# Fitting a minibinder to a bacterial glutathione S-transferase

The binder covers a surface of glutathione S-transferase from Pseudomonadota that consists of a hydrophobic stretch of helix, a cluster of arginines and some neighboring loops. It is an 81-residue minibinder that reaches this surface mainly through its first and third helices.

Target sequence: MLILYQFERTWGNPNLSHFCCKTETYLRMAGIEYAIKTTLPLFAPKGKLPYIKDGNIKLADSRFIIRHLKNRYKDLDEGLNPAEIALSLAMQRLIEEHLFWATMYTRWQYTDVNWQVNKKAIFDVLPPAIRDVAAVIYRYRIRRQIYGHGMGRHKPEEIFELGMQDIDALSACLGDKKYFLGDQPTTLDASAFGFLINTIACPIESPLKEYGLSKENLGDYIDRIKMQYYPDLQ

Starting binder: MSKELEEEMDALGRIFRKAAEKVEKFLSSSSSSDRRRRRRRRRRRRDDDDDDDDEAELAATIDVLEPQLLPLLKKLQRQRR

Predicted complex (target, then binder):
Amino acid sequence: MLILYQFERTWGNPNLSHFCCKTETYLRMAGIEYAIKTTLPLFAPKGKLPYIKDGNIKLADSRFIIRHLKNRYKDLDEGLNPAEIALSLAMQRLIEEHLFWATMYTRWQYTDVNWQVNKKAIFDVLPPAIRDVAAVIYRYRIRRQIYGHGMGRHKPEEIFELGMQDIDALSACLGDKKYFLGDQPTTLDASAFGFLINTIACPIESPLKEYGLSKENLGDYIDRIKMQYYPDLQ
Amino acid sequence: MSKELEEEMDALGRIFRKAAEKVEKFLSSSSSSDRRRRRRRRRRRRDDDDDDDDEAELAATIDVLEPQLLPLLKKLQRQRR
């Protein structure tokens, strides 16, 4: 039995982590049987969630986890032509390596209100005595990562402009299709759902969230995927 | 959670409460409005190195706190399994 290690569920969503949600969504779209265990990132390979155990295999990073799932279980990208594979990769990079960091800015840095929502969701699992110490350490570390990426060096209005461009690209690429590449879900849909639900359907308020909500096809897409693949979260 | 682990966590919280509060206050004051107001006060002294010194002090504080916290988190995770 494959075991997915992730943060505890919150907000009525599969996970507060974009990458945990991506990985679980792939499992569900592919019909792969799995169990969930809740853990902390410091115990995970590479210090990150999600990770999996599959027999003797312990594997972190959603990209390498999905490569494993494709090889051992089901390849959602089977049948894609080279141009579709290239578009999928480019869109995944836009989502995972650019839009992601704008959303991290909104959760960890943008407002004190957002910080308290984020802090509660992540650190309330810890005993009260160490909750504040842990939250401070991780907030500092994440702010340094956002700065190191470059997104955190911009003014707030510039960050939101860049993130809105990413949202525009997603909305246009999806259009009125059921999934990003047609009538069947692919790896791109696992990524897009995991990141979109954690951008526009979570309790972290920002101009980026408001803009994403203005894209009716993205809202409809999120609702469709959640209804079809996460009926247990109703 | 064992009584021993709870006592260790309480001790960490007491020893480092002031440091954590200082760091949290700095991180919260770094919001765009608060940082702009803090920068105007510092401009009276005309020393851009003050921001670098504050960041270095913050990093040093984190470097002290994090090694103390990680072993306790490991113990907690083992006990919750």
């Amino acid at each position: 039995m494959l075991i997915l290690y992730q943060f505890e569920r919150t907000w009525g969503n599969p996970n507060l982590s974009h990458f945990c949600c991506k990985t679980e969504t792939y499992l569900r779209m592919a019909g792969i049987e799995y169990a969930i265990k809740t853990t902390l990132p410091l115990f995970a390979p590479k210090g990150k969630l999600p990770y999996i155990k599959d027999g003797n295999i312990k594997l972190a990073d959603s990209r390498f986890i999905i490569r494993h799932l494709k090889n051992r279980y089901k390849d959602l990208d089977e049948g894609l032509n080279p141009a579709e594979i290239a578009l999928s990769l480019a869109m995944q990079r836009l989502i995972e390596e650019h839009l992601f960091w704008a959303t991290m800015y909104t959760r960890w840095q943008y407002t004190d209100v957002n910080w308290q929502v984020n802090k509660k969701a992540i650190f309330d699992v810890l005993p009260p005595a160490i909750r504040d110490v842990a939250a401070v350490i991780y907030r500092y570390r994440i702010r340094r990562q956002i700065y190191g990426h470059g997104m955190g060096r911009h003014k707030p209005e510039e960050i939101f402009e860049l993130g809105m461009q990413d949202i525009d690209a997603l909305s246009a690429c999806l259009g009125d299709k059921k999934y990003f590449l047609g009538d069947q879900p692919t790896t791109l849909d696992a990524s897009a759902f995991g990141f979109l639900i954690n951008t526009i359907a979570c309790p972290i308020e920002s101009p980026l969230k408001e803009y994403g909500l203005s894209k009716e096809n993205l809202g409809d897409y999120i609702d469709r995927i959640k209804m079809q693949y996460y009926p247990d979260l109703q | 959670m064992s009584k021993e682990l709870e006592e260790e966590m309480d001790a960490l919280g007491r020893i480092f409460r002031k440091a954590a509060e200082k760091v949290e206050k700095f991180l919260s004051s770094s919001s765009s409005s608060d940082r702009r107001r803090r920068r105007r006060r510092r401009r009276r002294r005309r020393d851009d190195d003050d921001d670098d010194d504050d960041e270095a002090e913050l990093a040093a504080t984190i470097d002290v706190l994090e090694p103390q916290l990680l072993p306790l988190l490991k113990k907690l995770q083992r006990q919750r399994r």

All structures and outcomes here are computed, and none has been checked by experiment. Each variant carries one mutation in the binder and is compared with the running best.

## The end of helix 3 and the target's loops

What does Q77H do, given that the binder's Q77 hydrogen-bonds to the target's T39 and rests against F43? The variant is a better predicted binder and becomes the running best. Histidine loses the hydrogen bond but keeps the F43 contact, so a flat ring may suit this aromatic neighbor better than an amide does.

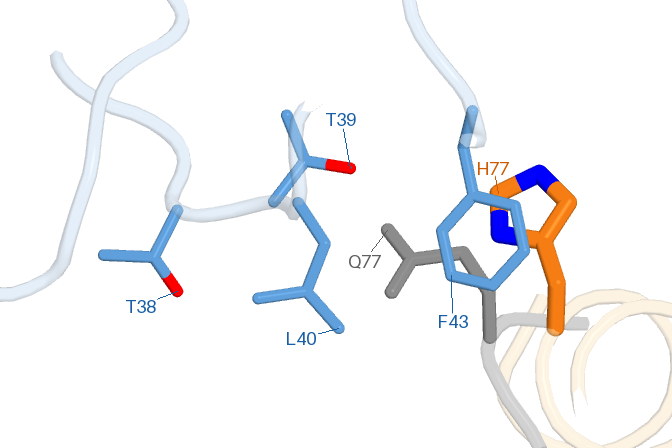
Q77H is shown with the target's T38, T39, L40 and F43, with the old side chain gray, the new one orange and target residues blue. Throughout, dashed lines are the polar contacts of just the one model drawn; a bond that most other predictions lack is treated as absent in the text.

The binder's K74, a turn away, only grazes the target's F43, so how does K74F fare? Predicted affinity is essentially unchanged, and lysine stays. The new ring lies against the target's L42 and F43, but this added hydrophobic contact brings no evident benefit.

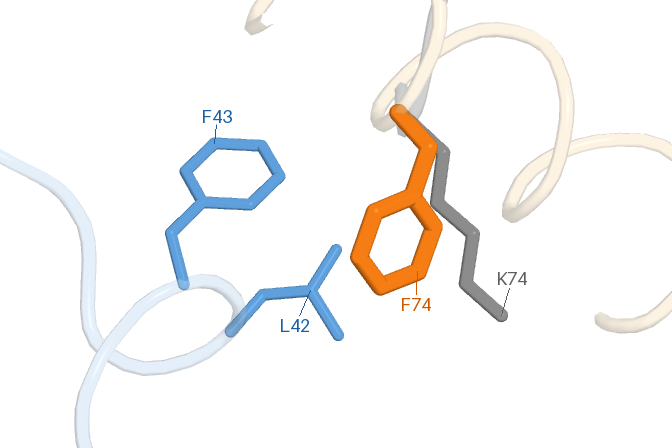
K74F is shown with the target's L42 and F43.

## Around the target's R139 and Y140

What follows from A59M, at a helix 3 alanine that just brushes the target's Y140? The variant is a much poorer predicted binder and is dropped. The calculation cannot place it on the target reliably, so there are no new contacts to interpret. The position may have little room for a long side chain.

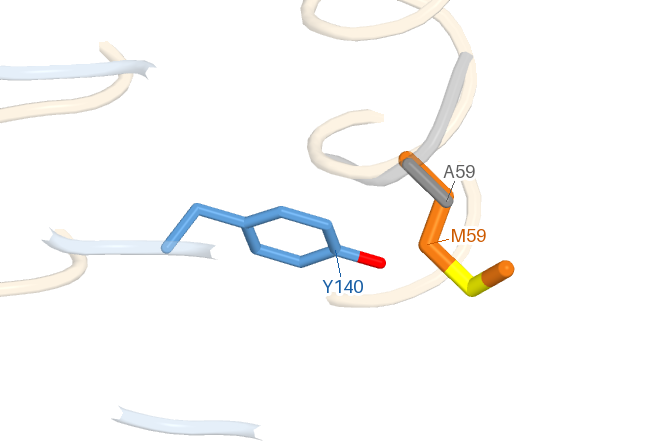
A59M is shown with the target's Y140.

On helix 1, the binder's S28 hydrogen-bonds to the target's D112 and R139. What is the effect of S28E? The modelled interaction gets weaker, and serine is retained. Glutamate loses those bonds and brings its negative charge up against D112, while the binder's E55 loses a salt bridge to the target's R143. Both the extra length and charge repulsion may contribute.

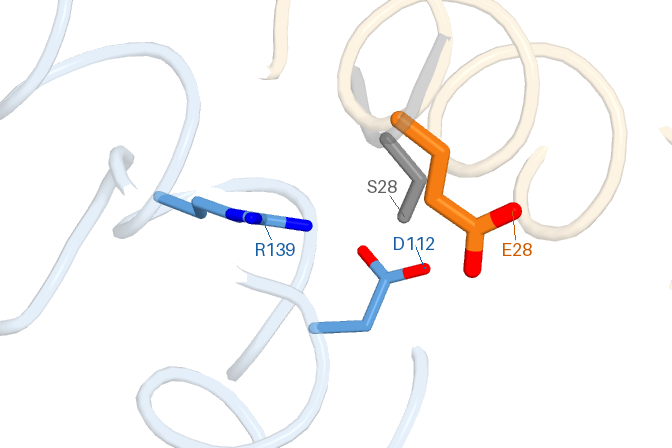
S28E is shown with the target's D112 and R139.

How does L27F compare, where the binder's leucine nestles against the target's R139, Y140 and R143? It is disfavored by the calculation and set aside. Phenylalanine touches the same residues, and the binder's D63 gains a salt bridge to the target's R141. However, the binder's A20, E24 and S28 lose contacts with the target's V133, W115 and R139, respectively, suggesting that a change of shape here unsettles helix 1.

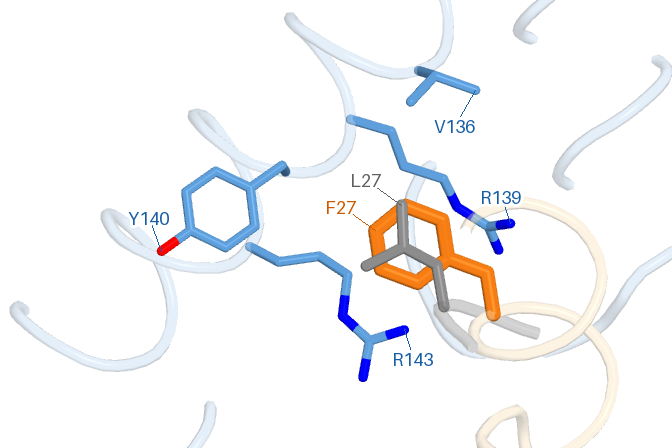
L27F is shown with the target's V136, R139, Y140 and R143.

The binder's L58 leans on the target's Y140 from helix 3. What happens with L58V? Predicted affinity increases, and this variant takes over as the running best. Valine still reaches Y140, and the binder's L12 now meets the target's V133. The shorter side chain may let the helices settle more closely, although the binder's R35 also approaches the like-charged R143 of the target.

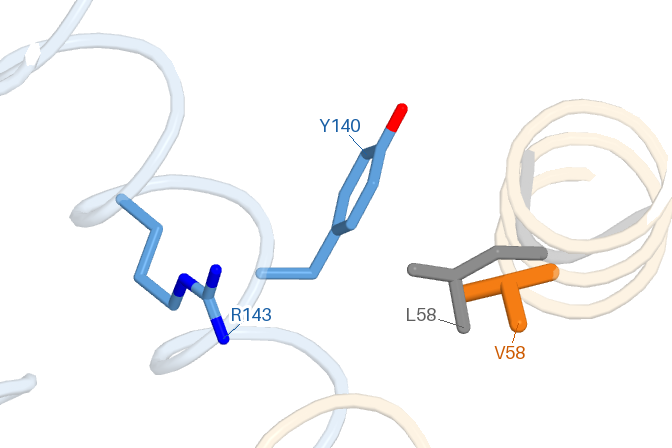
L58V is shown with the target's Y140 and R143.

## Along the paired helices

What about P67A, at a helix 3 proline with no lasting contact with the target? The variant is predicted to bind more tightly, so A67 joins H77 and V58 in the running best. Alanine makes no lasting contact either, but it restores the backbone NH that proline lacks, which probably steadies the helix. Elsewhere, the binder's R35 leaves the target's R143, and the binder's E24 stops touching the target's V136.

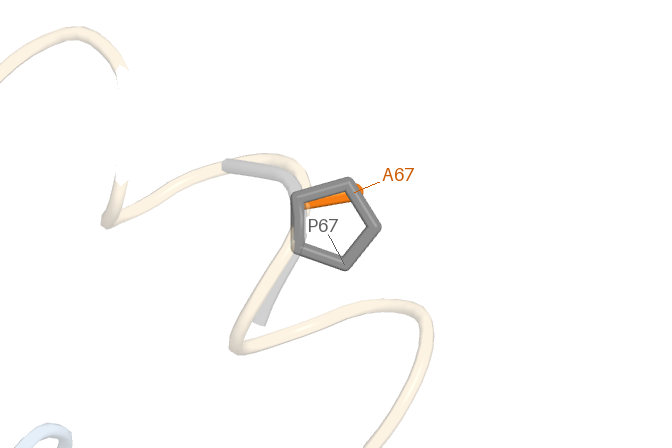
P67A is shown with no target residue near enough to be drawn.

The binder's L27 now sits against the target's R139, Y140 and R143, with a backbone hydrogen bond to R143. How does L27M perform? It is a poorer predicted binder, so leucine remains. Methionine preserves these contacts, yet the binder's E24 loses its polar links to the target's W115 and R139, and the binder's S28 lets go of R139. As with phenylalanine, the cost appears among the neighbors, which leucine's shape may help to position.

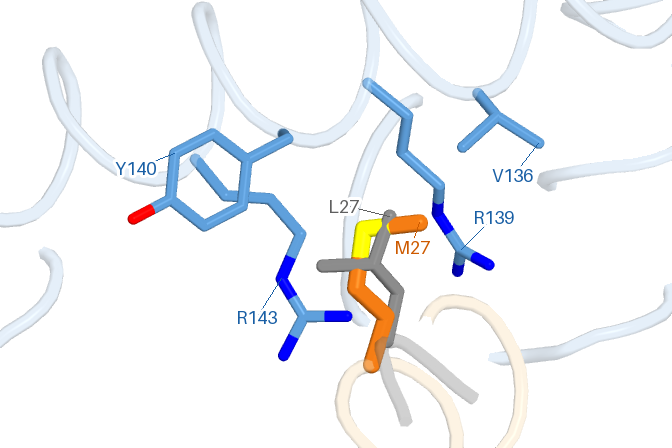
L27M is shown with the target's V136, R139, Y140 and R143.

What does S28R make of the binder serine's hydrogen bonds to the target's D112 and R139? Predicted affinity decreases, and the mutation is not kept. Arginine forms a salt bridge with D112 but gives up the link to R139. Since long side chains of either charge do worse here, the likely requirement is a small hydroxyl that can bridge the acid and the base.

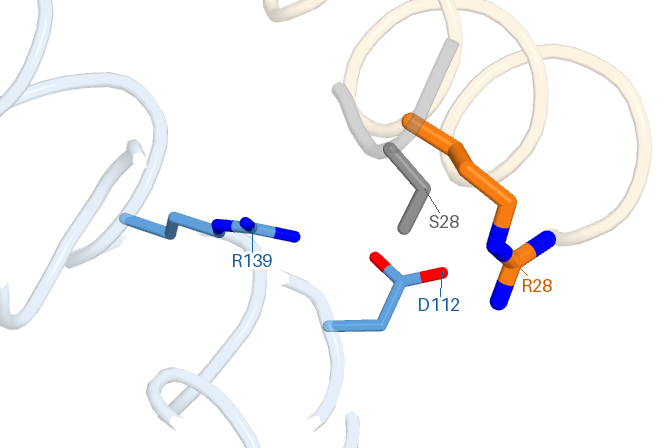
S28R is shown with the target's D112 and R139.

The binder's I62 lies against the target's I137 and Y140. How does the calculation respond to I62V? It shows no real preference, and the running best keeps isoleucine. Valine touches the same residues, so isoleucine's extra carbon seems dispensable.

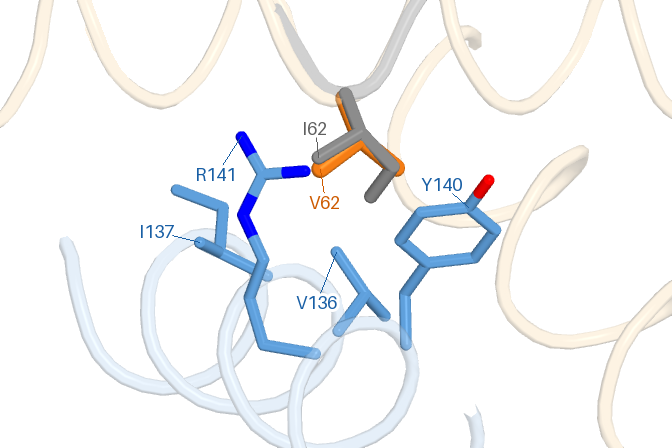
I62V is shown with the target's V136, I137, Y140 and R141.

What comes of L76I, where the binder's leucine rests on the target's loop residue P127? The modelled interaction gets far weaker, and the variant is discarded. Isoleucine still touches P127, so the contacts do not explain the drop. Branching next to the backbone may fit poorly in this part of helix 3.

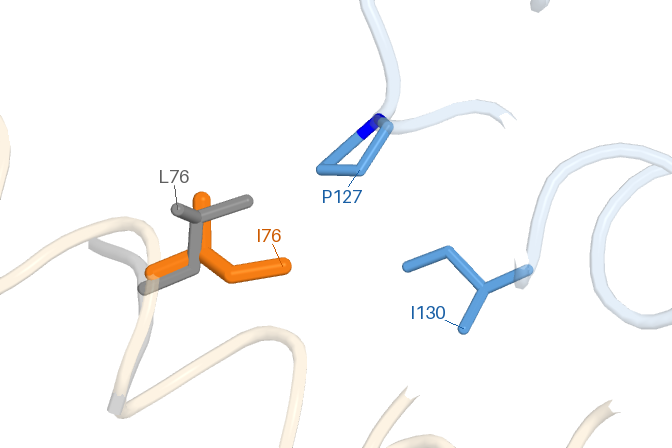
L76I is shown with the target's P127 and I130.

And how does I62T fare at the binder's contact with the target's I137 and Y140? This variant is predicted to bind more weakly and is not carried forward. Threonine keeps the contacts and is about the size of the tolerated valine. That points to its hydroxyl as the problem, plausibly because it is costly to bury against hydrophobic neighbors.

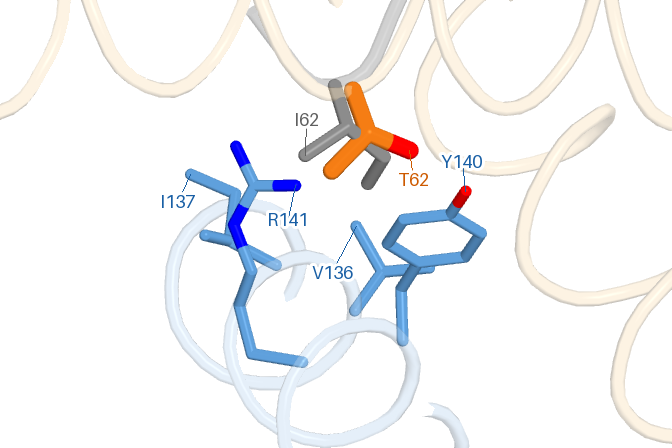
I62T is shown with the target's V136, I137, Y140 and R141.

## Helix 1 and the edges of the hydrophobic patch

The binder's F26 has no persistent contact with the target, so what does F26L change? Predicted affinity falls, and phenylalanine stays. Leucine makes no persistent contact either, but the binder's E24 loses its polar links to the target's W115 and R139, and the binder's L27 slips off R139. The ring may support helix 1 from within the binder.

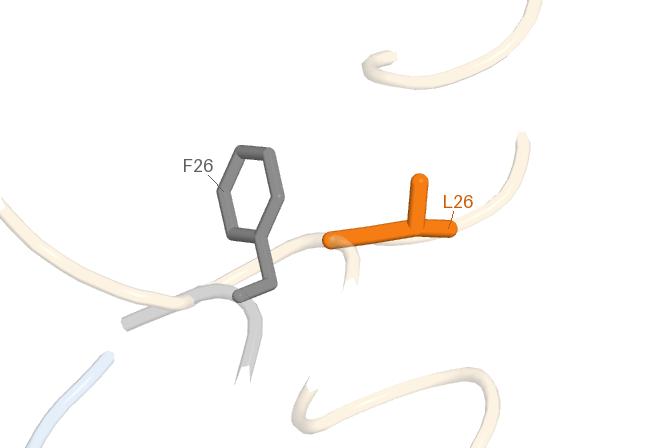
F26L is shown with no target residue near enough to be drawn.

What is the result of L12Y, at a binder leucine touching the target's V133? The modelled interaction is about as strong as before, leaving the running best as it is. Tyrosine also touches V133, while the binder's E24 trades its salt bridge with the target's R139 for contact with V136. There seems to be room for a ring, without any net gain.

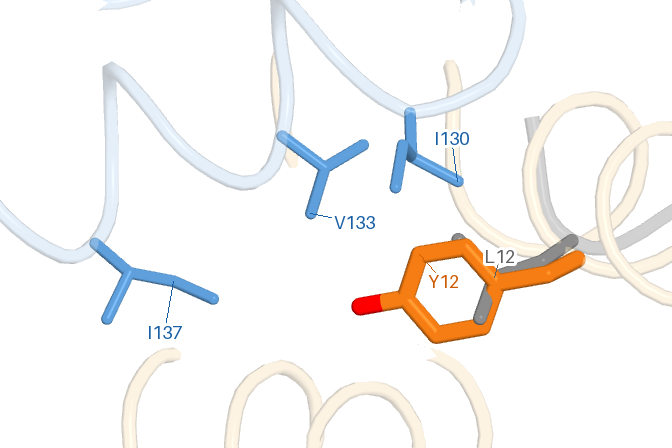
L12Y is shown with the target's I130, V133 and I137.

The binder's E24 lies against the target's W115, hydrogen-bonds to it and forms a salt bridge with R139. Where does E24W lead? The calculation disfavors it, and glutamate is kept. Tryptophan finds no stable partner, and the binder's L27 and S28 both lose the target's R139. The binder's F16 gains contacts with the target's D132, V133 and V136, which apparently cannot make up for the lost polar network.

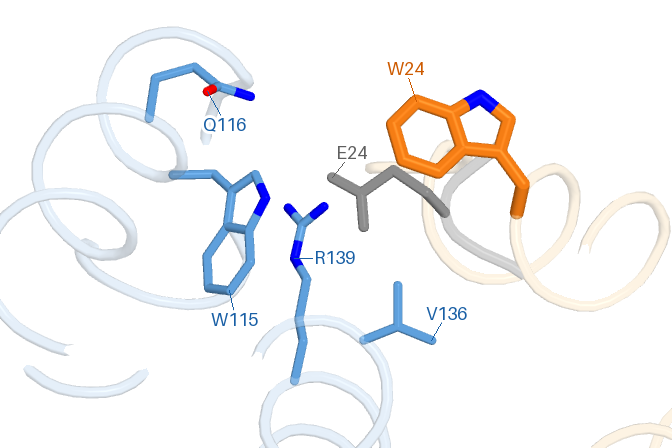
E24W is shown with the target's W115, Q116, V136 and R139.

How does A59Y turn out, at the binder alanine that skims the target's Y140? It is predicted to bind far more weakly and is rejected. Tyrosine does press against Y140, so that contact alone does not account for the result. Together with the methionine variant, it suggests that bulk here interferes with how the binder seats.

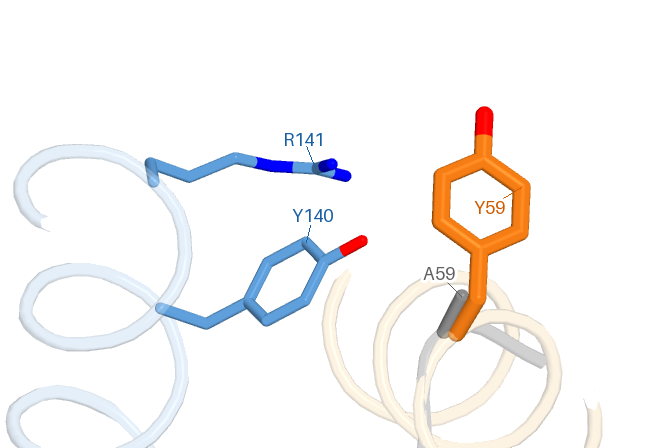
A59Y is shown with the target's Y140 and R141.

## The resulting interface

The best design overall combines Q77H, L58V and P67A. It is a far better predicted binder than the starting design, and its interface is modelled with confidence.

Final binder: MSKELEEEMDALGRIFRKAAEKVEKFLSSSSSSDRRRRRRRRRRRRDDDDDDDDEAEVAATIDVLEAQLLPLLKKLHRQRR

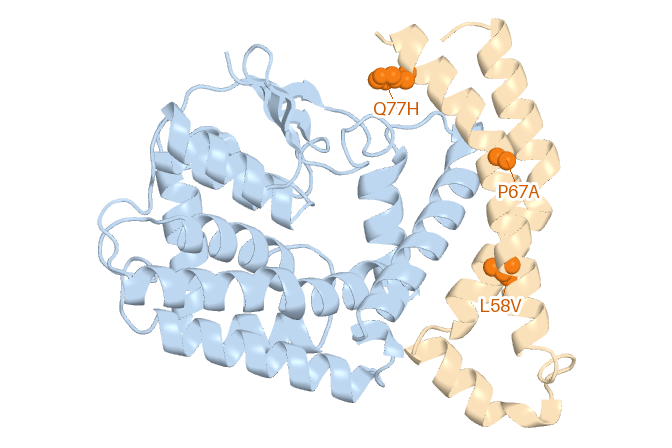
The whole final complex is shown with the target pale blue, the binder pale orange and the side chains that differ from the start as orange spheres.

The predictions favor a hydrophobic face against the target's I130, V133, I137 and Y140, supplied largely by the binder's V58, I62, L65 and L69. Valine is preferred to leucine at binder position 58, and either isoleucine or valine serves at 62. The binder's L70 and L73 cover the target's L42, while the target's P127 is best met by leucine at 76 and its F43 by histidine at 77, among the residues tried.

On the polar side, the predictions favor glutamate at binder position 24 for the target's W115 and R139, leucine at 27 beside the target's Y140 and R143, and serine at 28 for the target's D112 and R139. The binder's D63 and E66 pair with the target's R141, though neither was varied. Away from the target, phenylalanine at 26 and alanine at 67 are favored, probably as structural support.

The binder changes that the predictions most disfavor are a large side chain at 59 and isoleucine at 76. They also argue against a long charged residue at 28, threonine at 62, proline at 67 and replacements that loosen helix 1's hold on the target's W115 and R139.